Student: Which surface does this minibinder cover on its target, a hydrogenase maturation protease from the DPANN group?

Target: MKKILVFGNPLVPQDSLALKVAKTLQKEFVDIEFKELDAVEEIQNEGKNLIILDVVQGLKKTIVIDNLDQIKTTSIYTMHDFDLAWNLKLLKKIGAIEEVKIIGIPMNYAKKNAVKETKKIITSLLLKNE

Starting binder: GEEEREEEERELKREIYREYVPDQRRYKEERREARGSPRGERRARAEYKADLAGFFDRLDAFEQ

Modelled complex:
């Protein structure tokens, strides 16, 4: 079963969009686990090849980021929590994880557009070769 | 030689991982303890980021 790790803060509206998108899409992808995590959890225990859904500042539309150097290592990633990008960079550099793909949703983006774009990406990444 | 250097790099990465896990768990606990205190949360995060920066510095120094 495929797994997508979902990050966000349900108490902060602009930081909860990925969580809302995941809840909507879970109904359409019954064979994919959308697992909500906090950035401080031991992400390396979730596997060596990770797919992540998160809100990313600076984007104009939902995209896949598969080179961690493309992500600003700022607090915006997790608003006021641990810097997810920095943690992922270290884990990859020391070999605790091997591949990371981030489905980045723009900040302050319409949920309808985020759902549509994320659905297309998930289909392409996880289901297209089947 | 190059084989010896590659083995030293692998040992460094294993050493860093063994240090990283307790640091991550300490940060999680400190953040929980500081909940409701923005200053306390910033302090816990800054200390953890300093630890991570140290790991990156050790990896970078080895490559030079």
């Amino acid at each position: 079963m495929k797994k997508i790790l979902v990050f966000g803060n349900p108490l902060v509206p602009q930081d909860s969009l990925a969580l809302k998108v995941a809840k909507t899409l879970q109904k359409e992808f019954v064979d994919i686990e959308f697992k909500e995590l906090d950035a401080v959890e031991e992400i390396q225990n979730e596997g060596k090849n990770l797919i992540i859904l998160d809100v990313v500042q600076g984007l104009k539309k939902t995209i896949v980021i598969d080179n961690l150097d493309q992500i600003k290592t700022t607090s915006i990633y997790t608003m006021h929590d641990f810097d997810l990008a920095w943690n992922l960079k270290l884990l990859k550099k020391i070999g605790a994880i091997e591949e990371v793909k981030i489905i980045g949703i723009p900040m302050n983006y319409a949920k309808k557009n985020a759902v549509k774009e994320t659905k297309k990406i998930i289909t392409s990444l996880l289901l297209k070769n089947e | 030689g190059e084989e010896e250097r590659e083995e030293e790099e692998r040992e460094l990465k294993r050493e860093i991982y063994r240090e990283y896990v307790p640091d991550q768990r300490r940060y999680k606990e400190e953040r929980r303890e500081a909940r409701g205190s923005p200053r306390g949360e910033r302090r816990a995060r800054a200390e953890y980021k300093a630890d991570l920066a140290g790991f990156f510095d050790r990896l970078d120094a080895f490559e030079q």

Tutor: Its two helices cover an acidic loop around target V40 and a helical face running from D83 to I94. All structures and binding outcomes here are computed predictions, with nothing measured experimentally. Each round alters the binder's best version so far, the parent sequence.

Student: The first round makes R25K and R31D in helix 1. R25 forms a salt bridge with target E42, while R31 pairs with D38 and D81 and leans on V40. What happens?

Tutor: Predicted binding is reduced. K25 keeps its bridge, but D31 only grazes target H80. Placing a negative charge near those aspartates is the likelier cause.

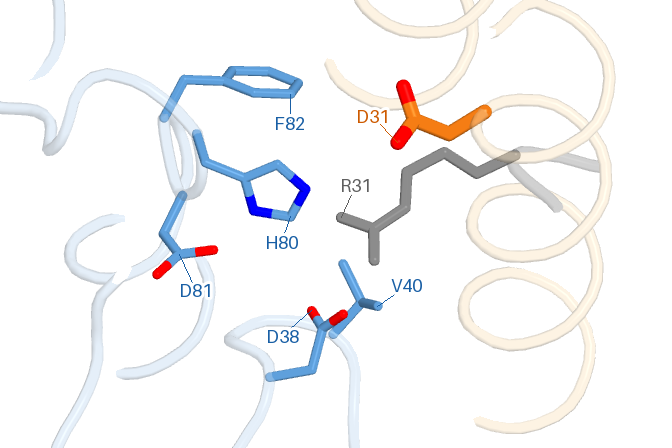
R31D near target D38, V40 and D81, with the old side chain gray, the new one orange and target residues blue. Dashes in these pictures mark polar contacts in a single prediction; only those that persist from model to model count as bonds in the text.

Student: What about K13A with R45H? K13 hydrogen-bonds to the target's K93 backbone and touches I94; R45, in helix 2, skims F82 and D83.

Tutor: A large predicted loss, with the binder no longer reliably placed. Alanine lacks lysine's reach and histidine is mostly uncharged, so either could contribute.

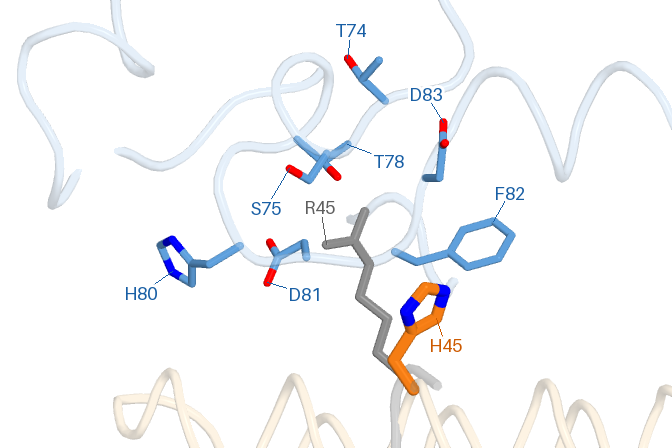
R45H, overlaid on the parent's pose, near target D81, F82 and D83.

Student: Next come Y27R and R31Y. Both old residues touch target V40, and R31 has its aspartate bridges.

Tutor: This comes out far behind in the prediction. The binder shifts, R27 finds no lasting partner, and Y31 just brushes target N9 and H80. The swap apparently sacrifices both charge pairing and cover for V40.

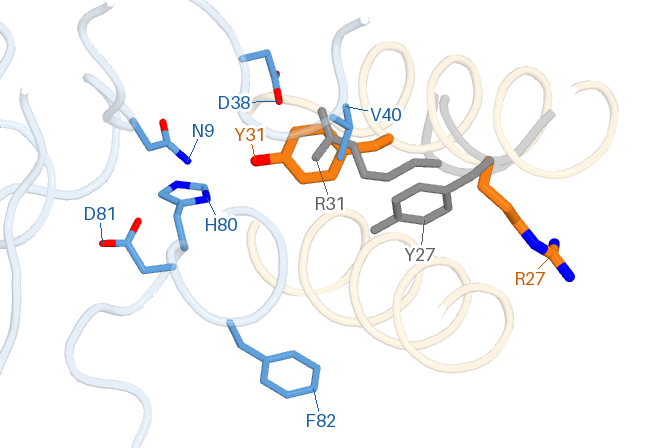
R31Y and Y27R near target D38, V40 and D81.

Student: And Y20K with E41Q? Y20 hydrogen-bonds to target N87 and rests against L90 and L91. The binder's E41 has no regular partner.

Tutor: Predicted binding is sharply reduced, and the placement becomes uncertain. A charged lysine probably suits those leucines poorly, though it is not tested alone.

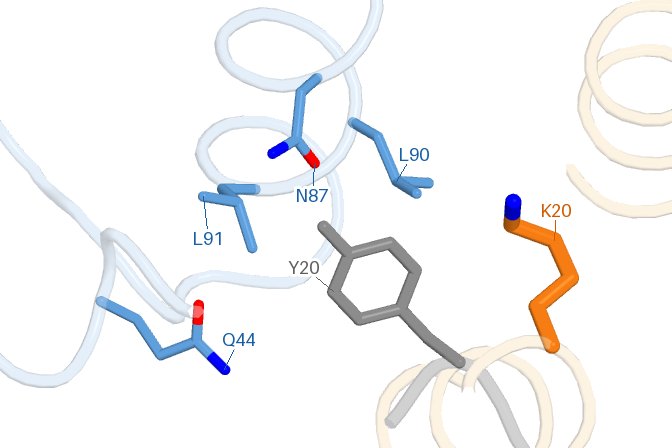
Y20K near target N87, L90 and L91.

Student: Suppose binder E41, still free, becomes tyrosine, along with L59Y? L59 sits against target K93 and I94.

Tutor: E41Y with L59Y is predicted to weaken binding. Y41 stays unengaged, and Y59 touches only K93. Binder D60 gains a bridge to K93, but K13 loses its backbone bond. The ring may fit less well beside I94.

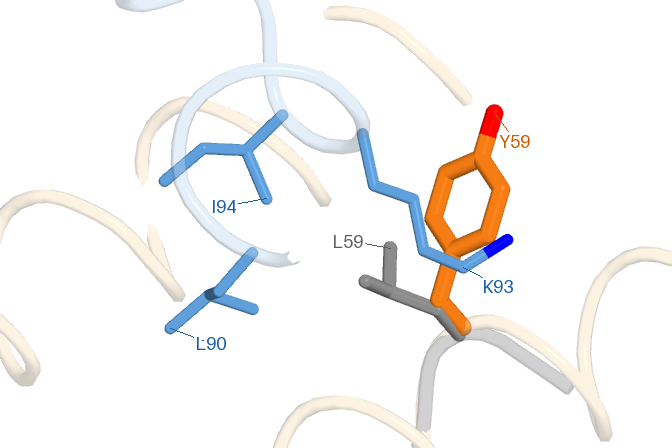
L59Y near target L90, K93 and I94.

Student: How do K13M and K28V fare? K13 meets target K93 and I94, and K28 lies against V40.

Tutor: They are predicted to diminish binding greatly, leaving no trustworthy arrangement. Methionine removes a charge and valine is short and less comfortable in helices, but the effects cannot be separated.

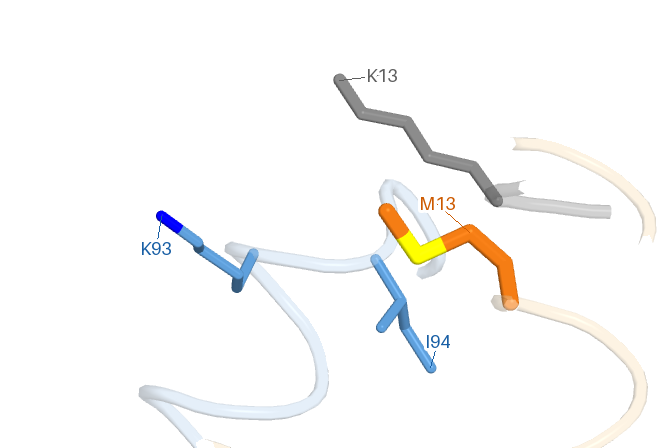
K13M near target K93 and I94.

Student: Now Y27L, at a contact with target V40, plus E41Q at the binder's unengaged glutamate?

Tutor: The pair comes out behind in the prediction. L27 still meets V40 and Q41 remains free, so the contacts don't explain the loss.

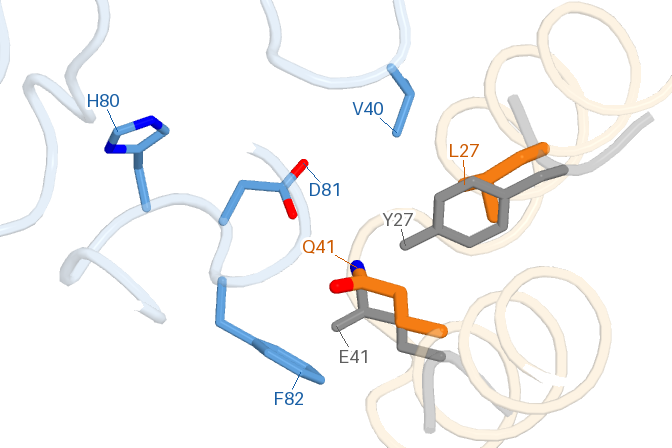
Y27L and E41Q with target V40, H80, D81 and F82.

Student: Take V21T with E63V. V21 lightly brushes target E42 and Q44, and E63 forms a salt bridge with K93.

Tutor: That is a predicted loss. T21 grazes only E42 and V63 loses the bridge, although binder K28 gains one with target E41. Either change could be responsible.

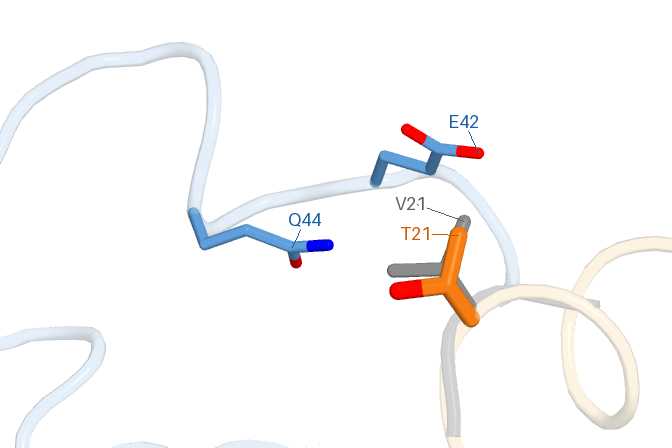
V21T near target E42 and Q44.

Student: What of Y20N and Y48M? Y20 contacts target N87, L90 and L91, while Y48 just reaches N87.

Tutor: Predicted binding is heavily reduced, with no dependable placement. Small, polar asparagine presumably cannot cover the leucines, though losing the ring at 48 may also matter.

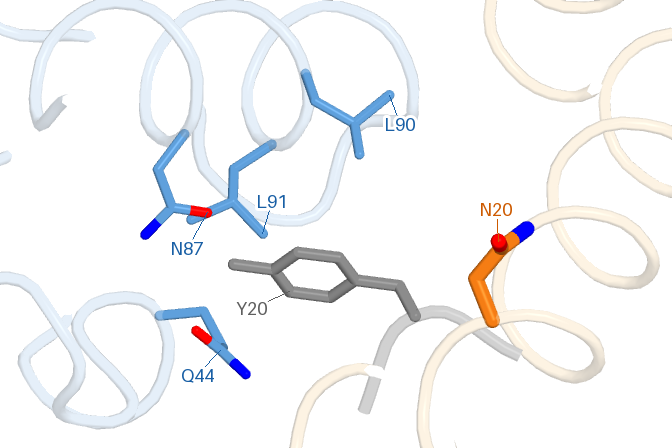
Y20N, overlaid on the parent's pose, near target N87, L90 and L91.

Student: Then K49M and E63F, both in helix 2? K49 lies against target W86, and E63 pairs with K93.

Tutor: Predicted binding is improved, and this becomes the parent sequence. M49 contacts both D83 and W86, while binder L52 and A53 ease away from W86. F63 has no lasting partner, so the K93 bridge is dispensable here. Methionine's flexible, nonpolar chain plausibly suits the tryptophan, but neither change earns the credit alone.

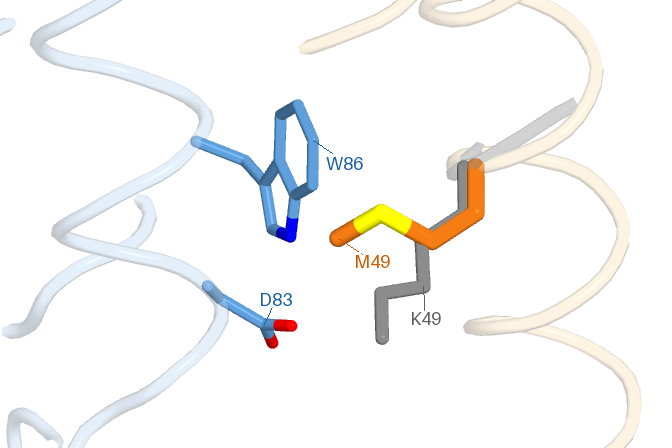
K49M near target D83 and W86.

Student: From that parent, what do Y20H and L52F do? Y20 covers target L90 and L91; L52 now only skims W86, N87 and L90.

Tutor: They bring a large predicted loss, and the complex is no longer well defined. Histidine may be too small and polar for the leucines, or phenylalanine may crowd the interface.

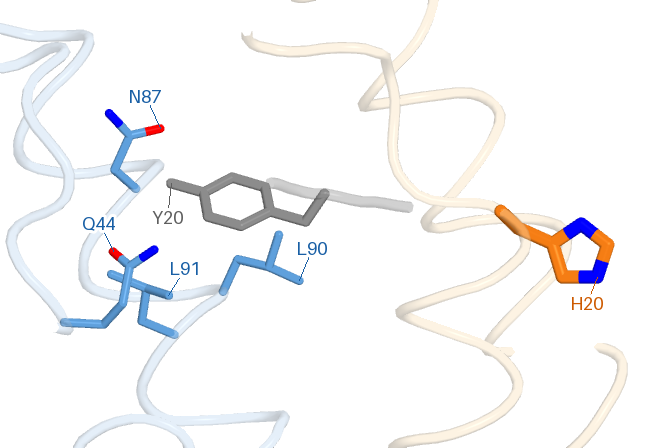
Y20H, overlaid on the parent's pose, near target N87, L90 and L91.

Student: How about Q24R with R45Y? Q24 hydrogen-bonds to target Q44 and the E41 backbone, and touches E42. R45 now bridges to D83.

Tutor: The variant falls far behind in the prediction and has no reliable position. Tyrosine cannot keep the salt bridge, and arginine may be too bulky at 24.

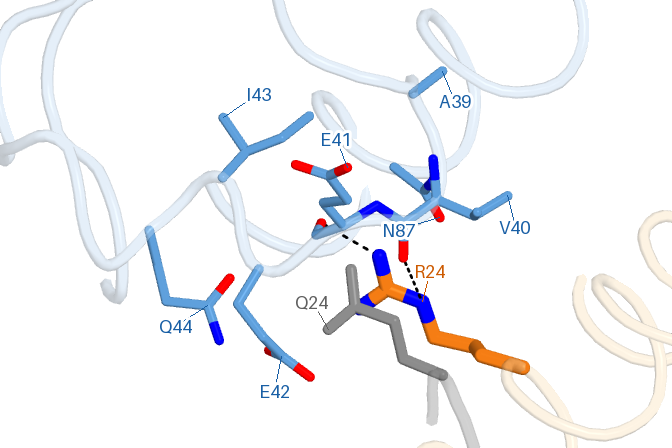
Q24R near target V40, E41, E42 and Q44.

Student: And V21L with L59A? V21 grazes target E42 and Q44, while L59 meets K93 and I94.

Tutor: These are predicted to weaken binding considerably. L21 stays marginal, A59 touches only K93, and polar contacts rearrange, with binder K13 losing its backbone bond. Alanine may leave a gap beside I94.

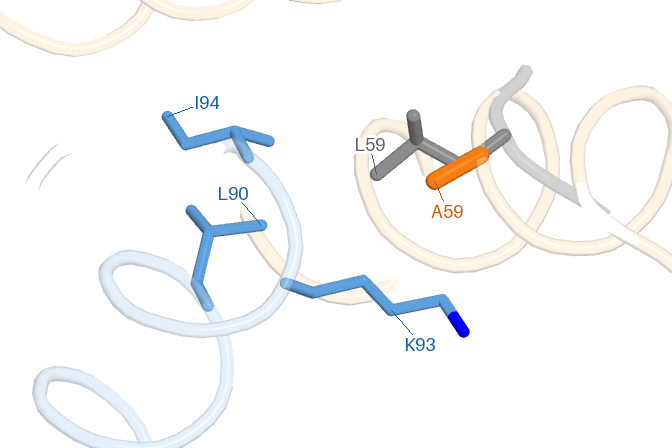
L59A near target L90, K93 and I94.

Student: Next are D23S and R45K. D23 has no consistent target partner, and R45 pairs with D83.

Tutor: Predicted binding is essentially unchanged, so the parent stays. S23 remains free, while K45 keeps the bridge and adds contact with target M79 and F82. Either positive side chain seems to serve.

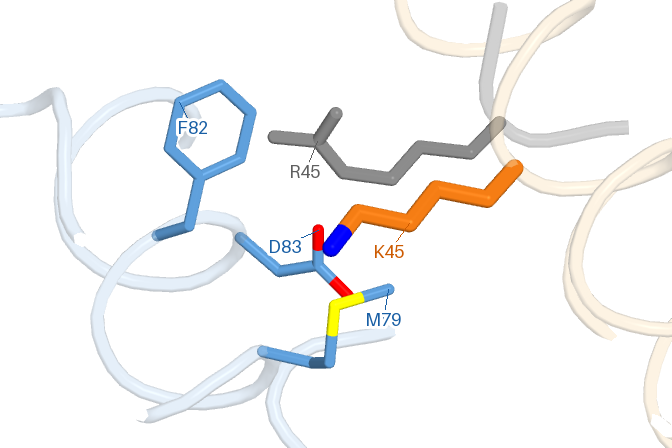
R45K near target M79, F82 and D83.

Student: What about R25Y and F56Y? R25 pairs with target E42, and F56 nestles among W86, K89, L90 and K93.

Tutor: Predicted binding is greatly reduced, and the docking becomes doubtful. Position 25 loses its charge, while the added hydroxyl at 56 may be awkward to bury.

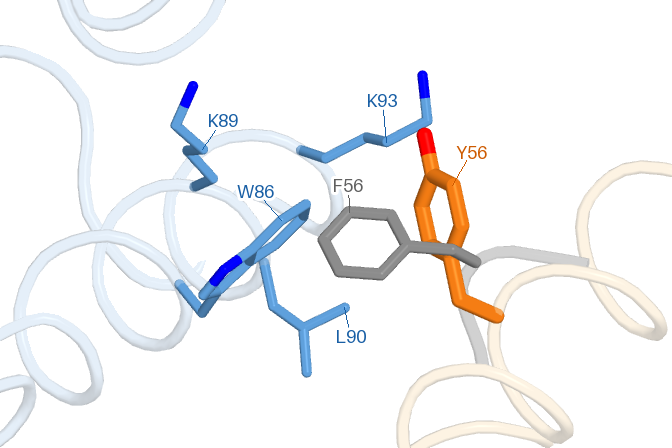
F56Y, overlaid on the parent's pose, near target W86, K89, L90 and K93.

Student: Consider E9L and Q24L. E9 makes no regular contact; Q24 touches target E42 and hydrogen-bonds to Q44 and the E41 backbone.

Tutor: Together they are predicted to boost binding, and both enter the parent sequence. L9 stays unengaged, while L24 settles against V40 and E42. Binder Y17 now hydrogen-bonds to Q44, and K13 loses its backbone bond. Nonpolar cover for V40 may outweigh the lost bonds, though L9 could help indirectly.

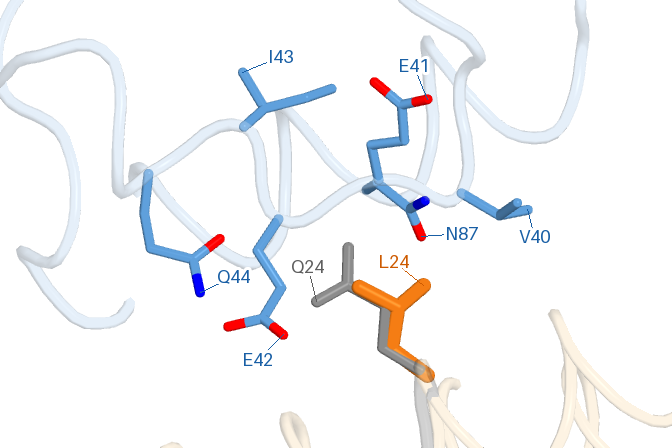
Q24L near target V40, E41, E42 and Q44.

Student: Now Y20I and R25A, where Y20 covers target L90 and L91 and R25 bridges to E42?

Tutor: A steep predicted loss, without a credible placement. Isoleucine is nonpolar but lacks the ring's reach, and alanine cannot pair with E42. Either could matter.

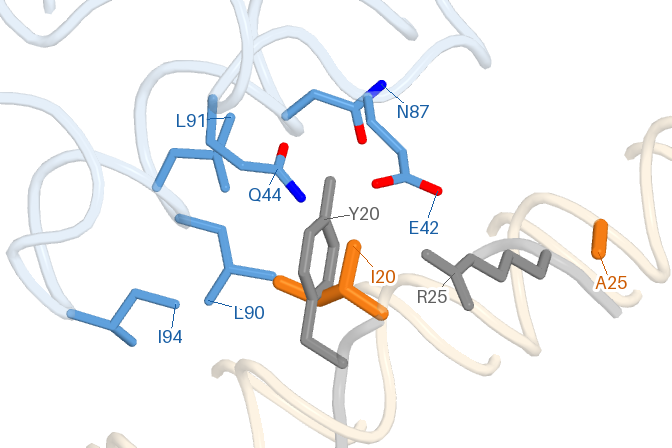
Y20I and R25A near target E42, L90 and L91.

Student: And Y48T with F56Q? Y48 now hydrogen-bonds to target N87, and F56 contacts W86, K89, L90 and K93.

Tutor: They come out far behind in the prediction. T48 loses touch with the target, Q56 retains only W86 and K93, and binder Y27 loses a hydrogen bond to D83. Smaller polar residues probably leave this helical face poorly covered.

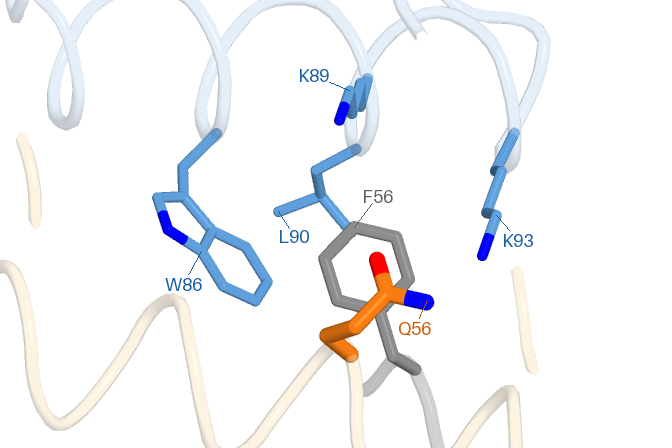
F56Q near target W86, K89, L90 and K93.

Student: What do R25K and F55L give? R25 pairs with target E42, and F55 touches L90.

Tutor: Predicted binding holds about level, and the parent is kept. K25 and L55 preserve those contacts, probably because each keeps its predecessor's chemistry. This also points toward R31D as the cause of the first round's loss.

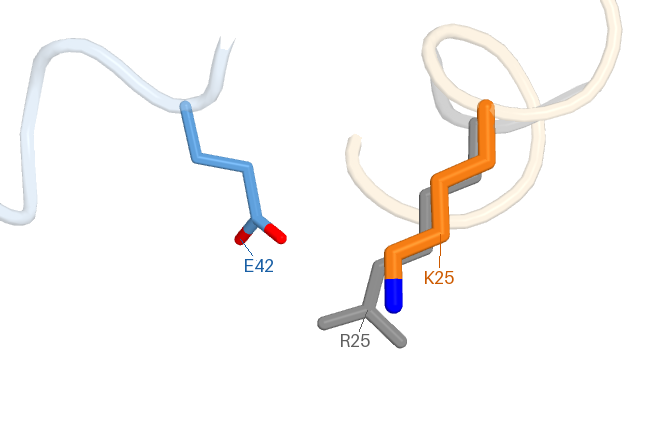
R25K near target E42.

Student: Which design is best overall?

Tutor: The one carrying E9L, Q24L, K49M and E63F. It comes out far ahead of the start in the prediction, with a confidently modelled interface.

Final binder: GEEEREEELRELKREIYREYVPDLRRYKEERREARGSPRGERRARAEYMADLAGFFDRLDAFFQ

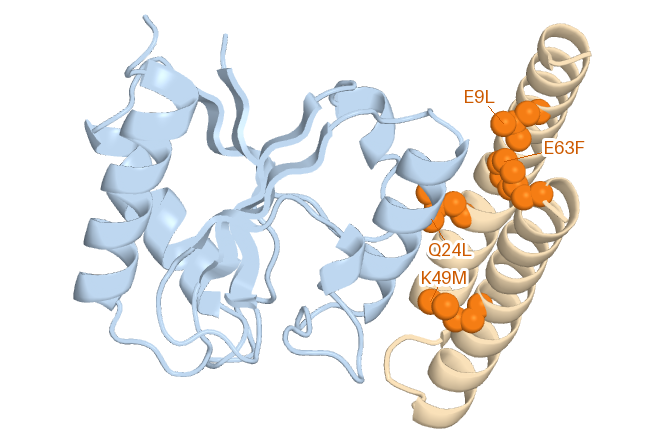
The final complex, with the target pale blue, the binder pale orange and the changed side chains as orange spheres.

Student: So what does this target want from a binder?

Tutor: The changes come in pairs, so individual roles are inferences. On the target's helical face, the predictions favor nonpolar cover: binder Y20 over L90 and L91, F56 between W86 and K93, M49 against W86, phenylalanine or leucine at 55, and L59 beside K93. Binder K13, I16 and Y17 cover I94, and Y48 reaches N87.

At the target's loop, they favor binder L24 and Y27 around V40, with positive residues facing the acidic groups: R31 for D38, and arginine or lysine at 25 for E42 and at 45 for D83. They argue against removing or reversing those charges, resizing L59, or replacing Y20 and F56, even with similar rings.